Designing a minibinder against a DUF892 family protein

The target is a DUF892 family protein with this sequence: MNLDREDLEKFFIHHLNKVYAAKTLLVAELPEIMDESHFKDIRTAMIETVESVKKQIERMDEIYAILPAEFSEIDSKGLKGLVEDAFEDIRRNGENLELRDMSILFYLHNIESIEMASFQILEMASVKIHNDRIKELIRENYEDAKADRTLLLLINAKYIATV

The starting binder is: MTLREVFRGMEPEEAIQLFLEIGRQPELRAAVEEARRNGSLPRERGEAVAREWQGINPRAAGVMRALVDHPPYAEVVLNVIRSH

This is the structural model for those sequences.
Amino acid sequence: MNLDREDLEKFFIHHLNKVYAAKTLLVAELPEIMDESHFKDIRTAMIETVESVKKQIERMDEIYAILPAEFSEIDSKGLKGLVEDAFEDIRRNGENLELRDMSILFYLHNIESIEMASFQILEMASVKIHNDRIKELIRENYEDAKADRTLLLLINAKYIATV
Amino acid sequence: MTLREVFRGMEPEEAIQLFLEIGRQPELRAAVEEARRNGSLPRERGEAVAREWQGINPRAAGVMRALVDHPPYAEVVLNVIRSH
């Protein structure tokens, strides 16, 4: 490997910042719309997603403390922008609550898919950082994001298949 | 208990097979249908089924507990059962 540990640690932190920014925005935005959801199972899934993401953020806070590193917004705009665009579109459908709920499912599934993929690679990079606790925390976040995505997939299939 | 907690460590295909297996077991399917029909699954009812199935299929027991805590998921389970 031509990359040294310092390079891999910078890579890890830069991508962790992107994930962290997207997750913190998601937790801030999702509760604003949860009670307006038309379908009960979608509302339940949104509540669970917020709680899952809060735990993921806590684990990332611990990772920042271990490195140590501080969150930096410089690296954060890509995934955060996806979340911003998603909630802009969701709010645009405010008068058609059924379509709005379907938009929520679409965007949450995509957001969790990207975050799951990010955590998968971050876990691999964490091996080169030589810290078993960081690896464990990323693995737990990966498993949470994967489980969130699976739930959202099954709910999406229900609404698309039975429309 | 949540469906997300049940799904930890599972691939999506395994989650589908879990719900299909619930559909094949009359006692489990009846509990899911009760949750959908009534909008709730009483705790003592769901815990009794979960305890019986804990040694047989722990993930299915987890689904029963998730339906006690989150009855709206009954429709998600039934959709998988009915579409396969």

All structures and changes in binding described here are computed predictions, unconfirmed by measurement.

For the binder mutations Leu3→Phe, Arg8→Lys and Glu11→Asp, the model expects binding to fall. Phe3 keeps the contact with target Leu151, and Lys8 still pairs with target Asp144, though near the like-charged target Arg59. The shorter Asp11 loses the salt bridge to target Lys146, a plausible cost. The starting design stays.

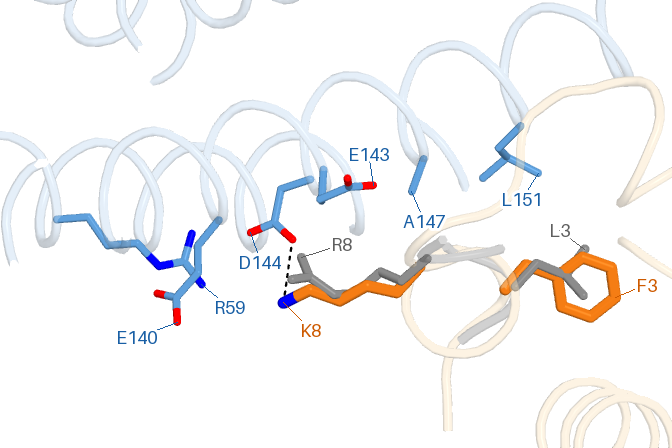
Arg8→Lys and Leu3→Phe near target Arg59, Asp144 and Leu151, with old side chains gray, new ones orange and target residues blue. In every panel, a dashed line is a polar contact in that particular model; some don't hold up in repeat predictions, and the text doesn't count them.

Val63→Ile, Pro72→Val and Asn79→Glu, compared with the starting design, are predicted to enhance affinity. Val72 keeps proline's contacts with target Lys40 and Asp41 and adds Thr44, while Glu79 reaches target Thr162 as well as Lys158. Position 63 makes no lasting contact. Elsewhere, binder Arg4 gains a salt bridge to target Glu48. No single mutation can be credited, and all three are carried forward.

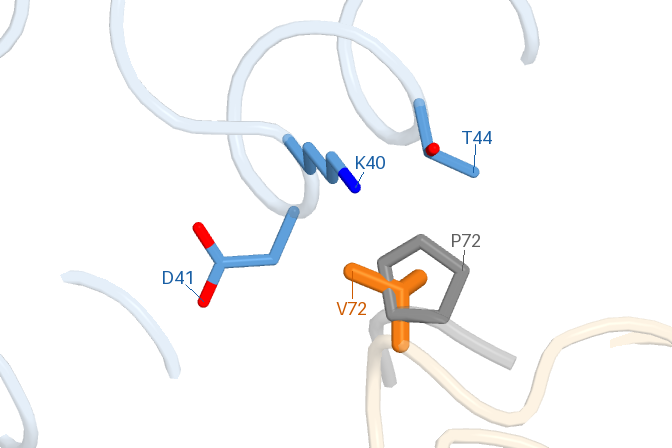
Pro72→Val with target Lys40, Asp41 and Thr44.

For Ala15→Val, the prediction reads affinity-enhancing. Alanine only grazes target Thr150 and Leu154, whereas valine rests against Thr150. Its extra methyl groups probably fill a small gap, outweighing a few contacts lost elsewhere. Val15 is kept.

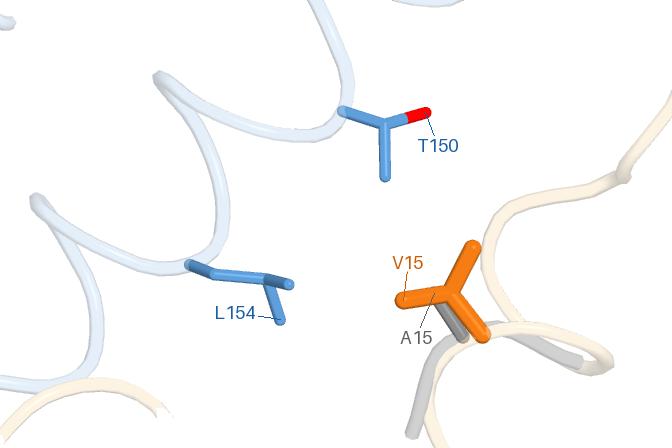
Ala15→Val with target Thr150 and Leu154.

For Pro12→Glu, Val72→Pro and Glu75→Asp, the model expects binding to fall below that of the best design so far. Glu12 gains a salt bridge to target Arg149, and Asp75 stays against target Lys158. Restoring proline removes position 72's contact with target Thr44, which may contribute. The variant is dropped.

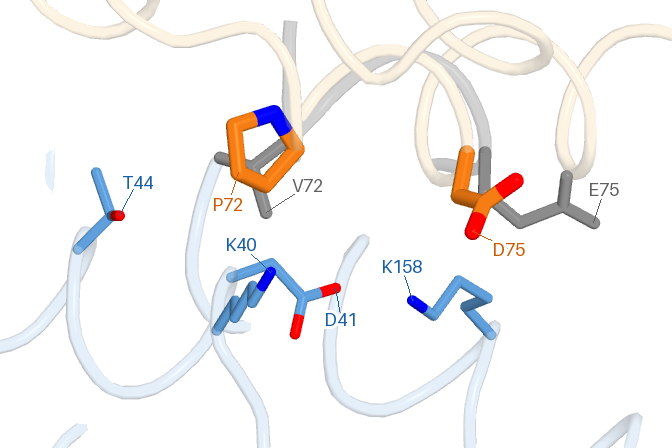
Val72→Pro and Glu75→Asp with target Lys40, Asp41, Thr44 and Lys158.

Phe7→Tyr with Glu75→Asp, compared with the best design so far, is predicted to preserve affinity. Tyr7 trades packing against target Leu151 and Leu154 for hydrogen bonds to the target backbone, and Asp75 forms a salt bridge with target Lys158. Polar gains seem to offset nonpolar losses, and neither mutation is adopted.

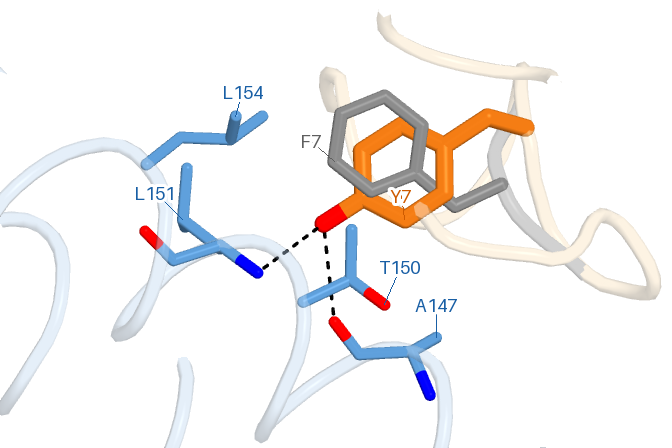
Phe7→Tyr with target Ala147, Thr150, Leu151 and Leu154.

Arg4→Trp with Phe7→Lys is predicted to be strongly affinity-reducing. The model cannot place this variant reliably, so its contacts are unknown. Tryptophan cannot replace arginine's salt bridges to target Glu48 and Asp148, and lysine probably suits the largely nonpolar patch under binder Phe7 poorly. Both are discarded.

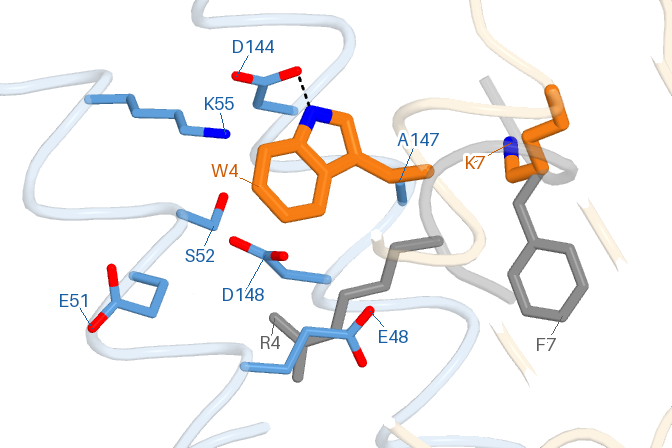
Arg4→Trp and Phe7→Lys with target Glu48, Ala147 and Asp148.

For Arg4→Pro, Arg8→Leu and Val15→Ile, the model expects binding to fall sharply. Ile15 touches target Thr150 as valine does. Pro4 and Leu8 still meet the target, but the arginines' salt bridges to its Glu48, Asp148, Glu140 and Asp144 vanish. Leaving this acidic surface without positive partners is the likely cost, and nothing is kept.

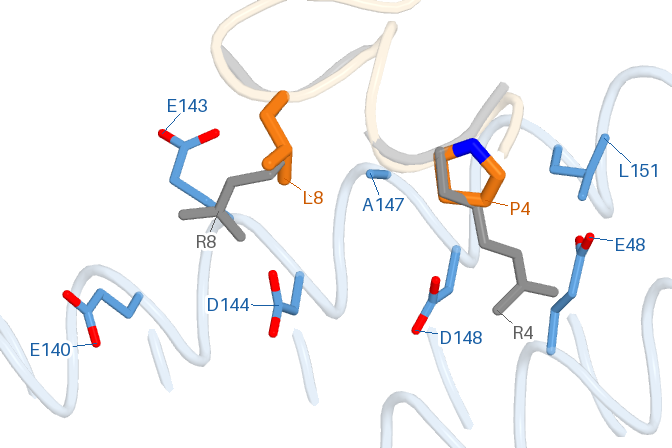
Arg4→Pro and Arg8→Leu with target Glu48, Glu140, Asp144 and Asp148.

Leu3→Met is predicted to preserve the affinity of the best design so far. Leucine lies against target Leu151 and methionine only brushes it, suggesting that this contact has some slack. Leu3 stays.

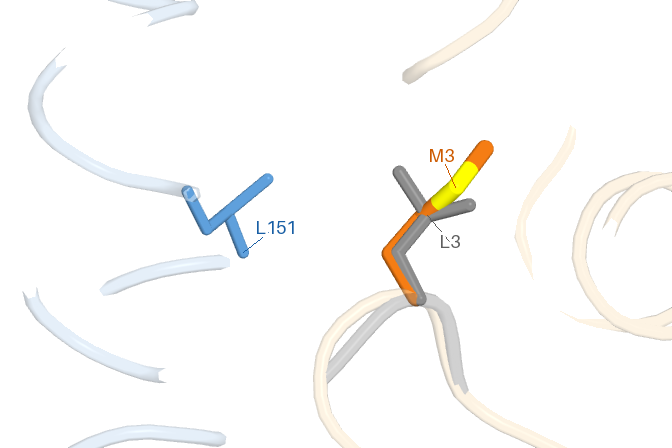
Leu3→Met with target Leu151.

For Leu3→Thr, Arg4→Leu and Glu79→Phe, the computed verdict is strongly affinity-reducing. The Thr3 backbone hydrogen-bonds to target Glu48, and Phe79 adds contact with target Ala157. Leu4 still lies against target Glu48 and Asp148 but cannot pair with their charges, so packing alone appears insufficient there. The variant is set aside.

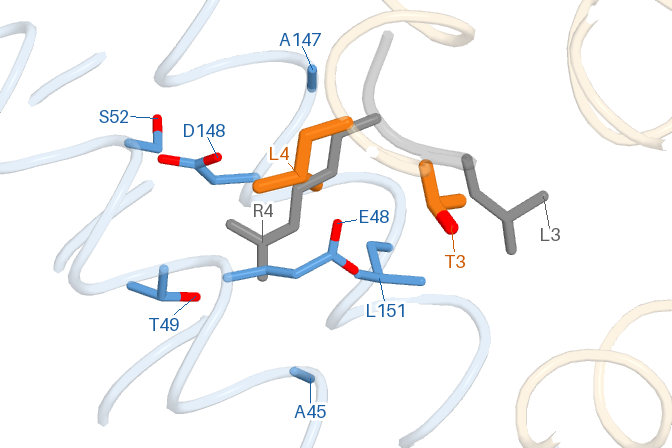
Arg4→Leu and Leu3→Thr with target Glu48, Asp148 and Leu151.

For Glu11→Lys, Val76→Ile and Val80→Ile, the model expects a steep fall in binding. Ile76 adds contact with target Ile155, and Ile80 settles against target Leu154. The charge reversal at position 11, however, removes the salt bridge to target Lys146. That loss may dominate, although the isoleucines are not tested separately. None is retained.

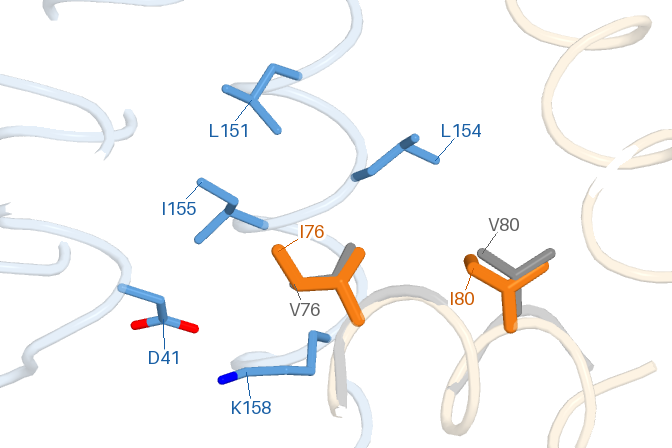
Val76→Ile and Val80→Ile with target Leu154 and Ile155.

Met10→Val, His70→Leu and Glu75→Gln, compared with the best design so far, are predicted to reduce affinity greatly. No trustworthy bound arrangement emerges. Beforehand, binder Met10 and His70 only skim the target and Glu75 rests on target Lys158, so the contacts do not explain so large a loss. The mutations are dropped.

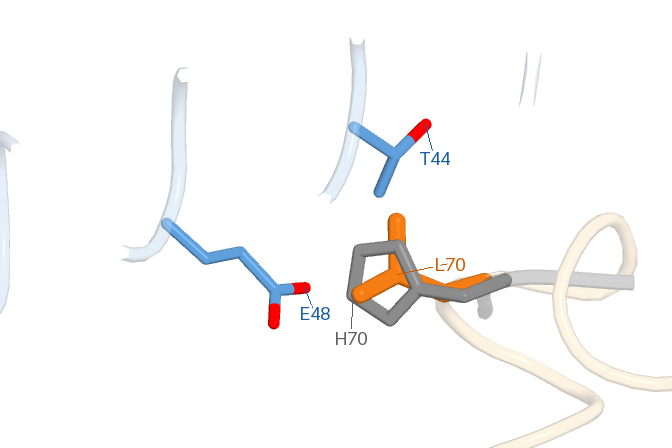
His70→Leu with target Thr44 and Glu48.

For Arg4→Tyr, Phe7→Ala and Val15→Ile, the prediction is strongly affinity-reducing. The variant's placement is uncertain. Tyrosine lacks arginine's charge, and alanine is presumably too small to cover target Ala147, Thr150, Leu151 and Leu154 as phenylalanine does. The best design so far stands.

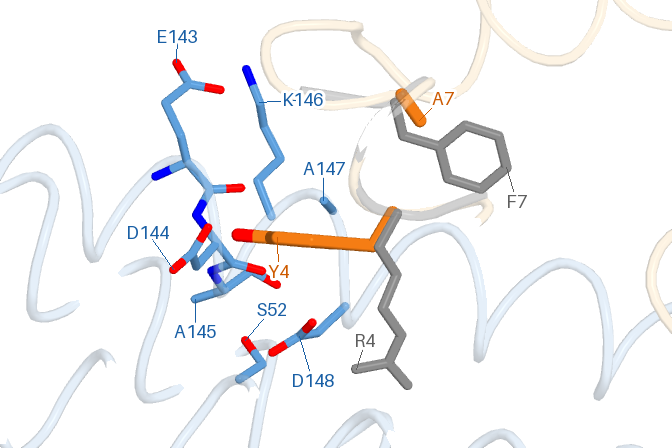
Arg4→Tyr and Phe7→Ala, laid onto the earlier design's pose, with target Asp144, Ala147 and Asp148.

For Phe7→Ile and Glu11→Gln, the model expects binding to drop substantially. Of the target patch under phenylalanine, Ile7 retains only Thr150, and neutral Gln11 gives up the salt bridge to target Lys146. Either loss could matter, and neither mutation is kept.

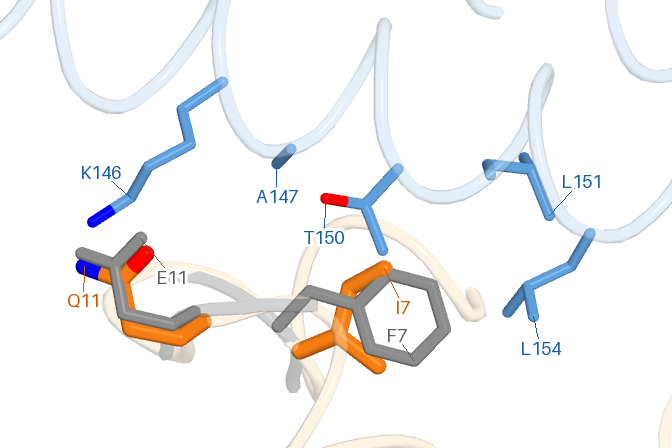
Phe7→Ile and Glu11→Gln with target Lys146, Thr150, Leu151 and Leu154.

Gly9→Tyr with Val76→Trp is predicted to leave affinity far below that of the best design so far. Tyr9 keeps the backbone hydrogen bond to target Glu143 and adds a bond to target Glu140. Trp76 leaves target Leu154 for Asp41, Leu151 and Ile155, while binder Val72 loses target Lys40 and Thr44. The bulky ring may disturb how its helix sits. The variant is discarded.

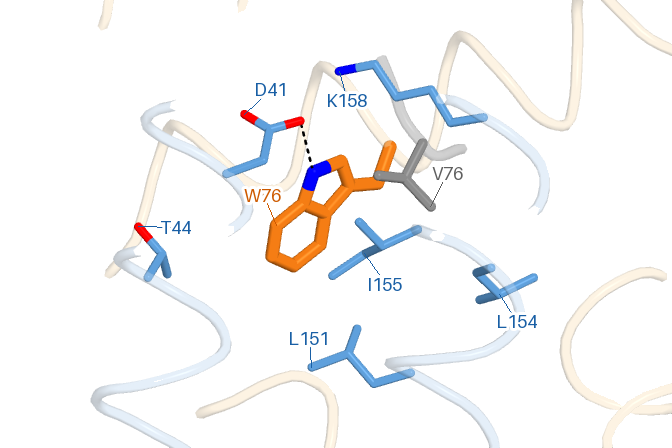
Val76→Trp with target Asp41, Leu151, Leu154 and Ile155.

Arg4→Gln with Val15→His is modelled as strongly affinity-reducing, and the complex is too uncertain to read. Glutamine can hydrogen-bond but cannot form arginine's salt bridges, and histidine may fit poorly where valine meets target Thr150. Neither goes forward.

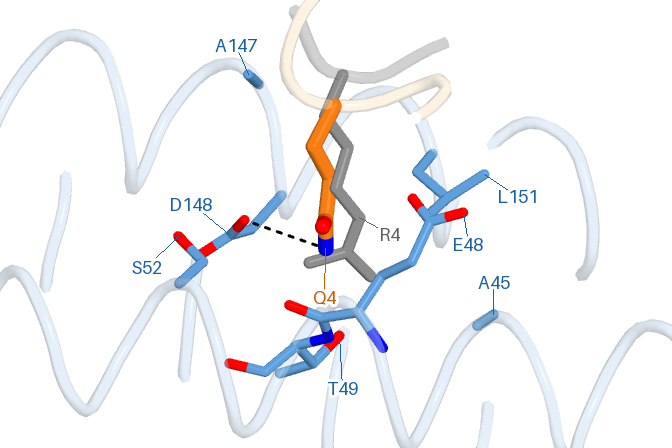
Arg4→Gln with target Glu48, Thr49 and Asp148.

For Pro12→Val and Arg24→Ser, the model expects binding to rise. Proline makes only glancing contact with target Arg149, Thr150 and Leu153, whereas valine nestles against the latter two. Better packing is a reasonable explanation, though position 24, which has no persistent target contact in either form, could act indirectly. Both mutations are carried forward.

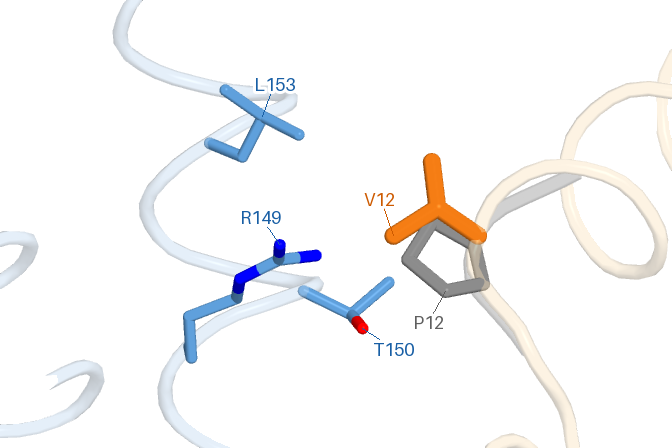
Pro12→Val with target Arg149, Thr150 and Leu153.

Arg4→Met, Arg8→Val and Glu79→Gly, compared with this updated design, are predicted to reduce affinity greatly. Met4 preserves much of arginine's packing, but positions 4 and 8 both lose their salt bridges, and Gly79 no longer reaches target Lys158 or Ala161. Lost charge pairing is again a likely cause, and the variant is dropped.

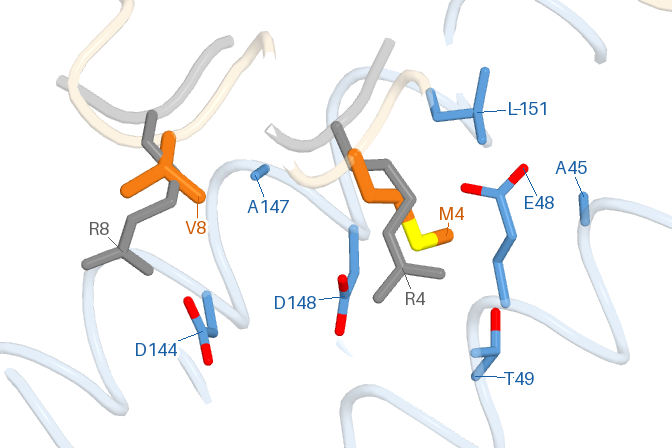
Arg4→Met and Arg8→Val with target Glu48, Asp144 and Asp148.

For Val76→Gly, the computed verdict is strongly affinity-reducing. Valine sits against target Leu154 and Ile155, while glycine hardly reaches the surface, and binder Phe7 also loses target Leu154. Glycine probably leaves a hole and may loosen the helix. Val76 stays.

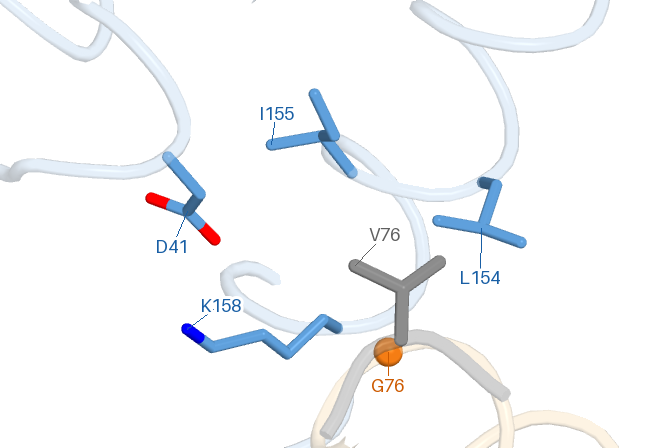
Val76→Gly with target Leu154, Ile155 and Lys158.

The best design overall carries Pro12→Val, Ala15→Val, Arg24→Ser, Val63→Ile, Pro72→Val and Asn79→Glu. Its interface is modelled with confidence, and it is predicted to bind far better than the starting design.

Its sequence is: MTLREVFRGMEVEEVIQLFLEIGSQPELRAAVEEARRNGSLPRERGEAVAREWQGINPRAAGIMRALVDHPVYAEVVLEVIRSH

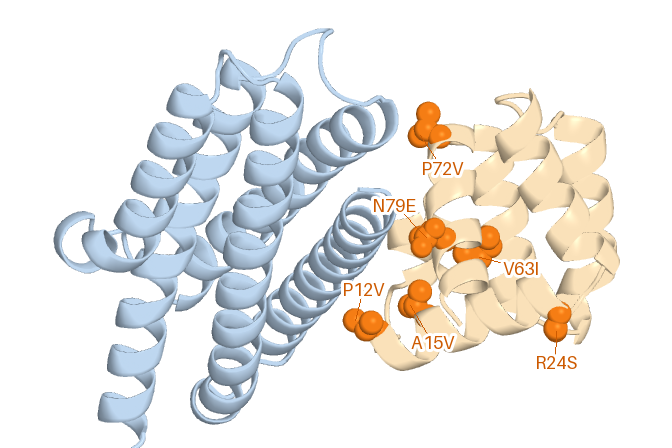
The final complex, with the target pale blue, the binder pale orange and side chains that differ from the start as orange spheres.

Against this target, the predictions favor matched charges around a nonpolar core. Binder Arg4 pairs with target Glu48 and Asp148, binder Arg8 with target Glu140 and Asp144, and binder Glu11 with target Lys146. Every variant that replaces one of these is predicted to bind worse, although each also carries other mutations.

In the core, the predictions favor an aromatic ring at binder position 7, over target Ala147, Thr150, Leu151 and Leu154, and valine at binder position 76, against target Leu154 and Ile155. Small branched side chains suit binder positions 12 and 15, beside target Thr150, and position 72, beside target Thr44, with the gain isolated only for Val15. Binder Phe19 and Tyr73 also line the interface but are never varied.

The predictions argue against removing the arginines' charges, neutralizing or reversing Glu11, taking the ring from position 7 and cutting position 76 back to glycine. Tryptophan at 76 also looks unfavorable, though it is not tested alone. Added contacts appear most useful when the existing salt bridges and core packing survive.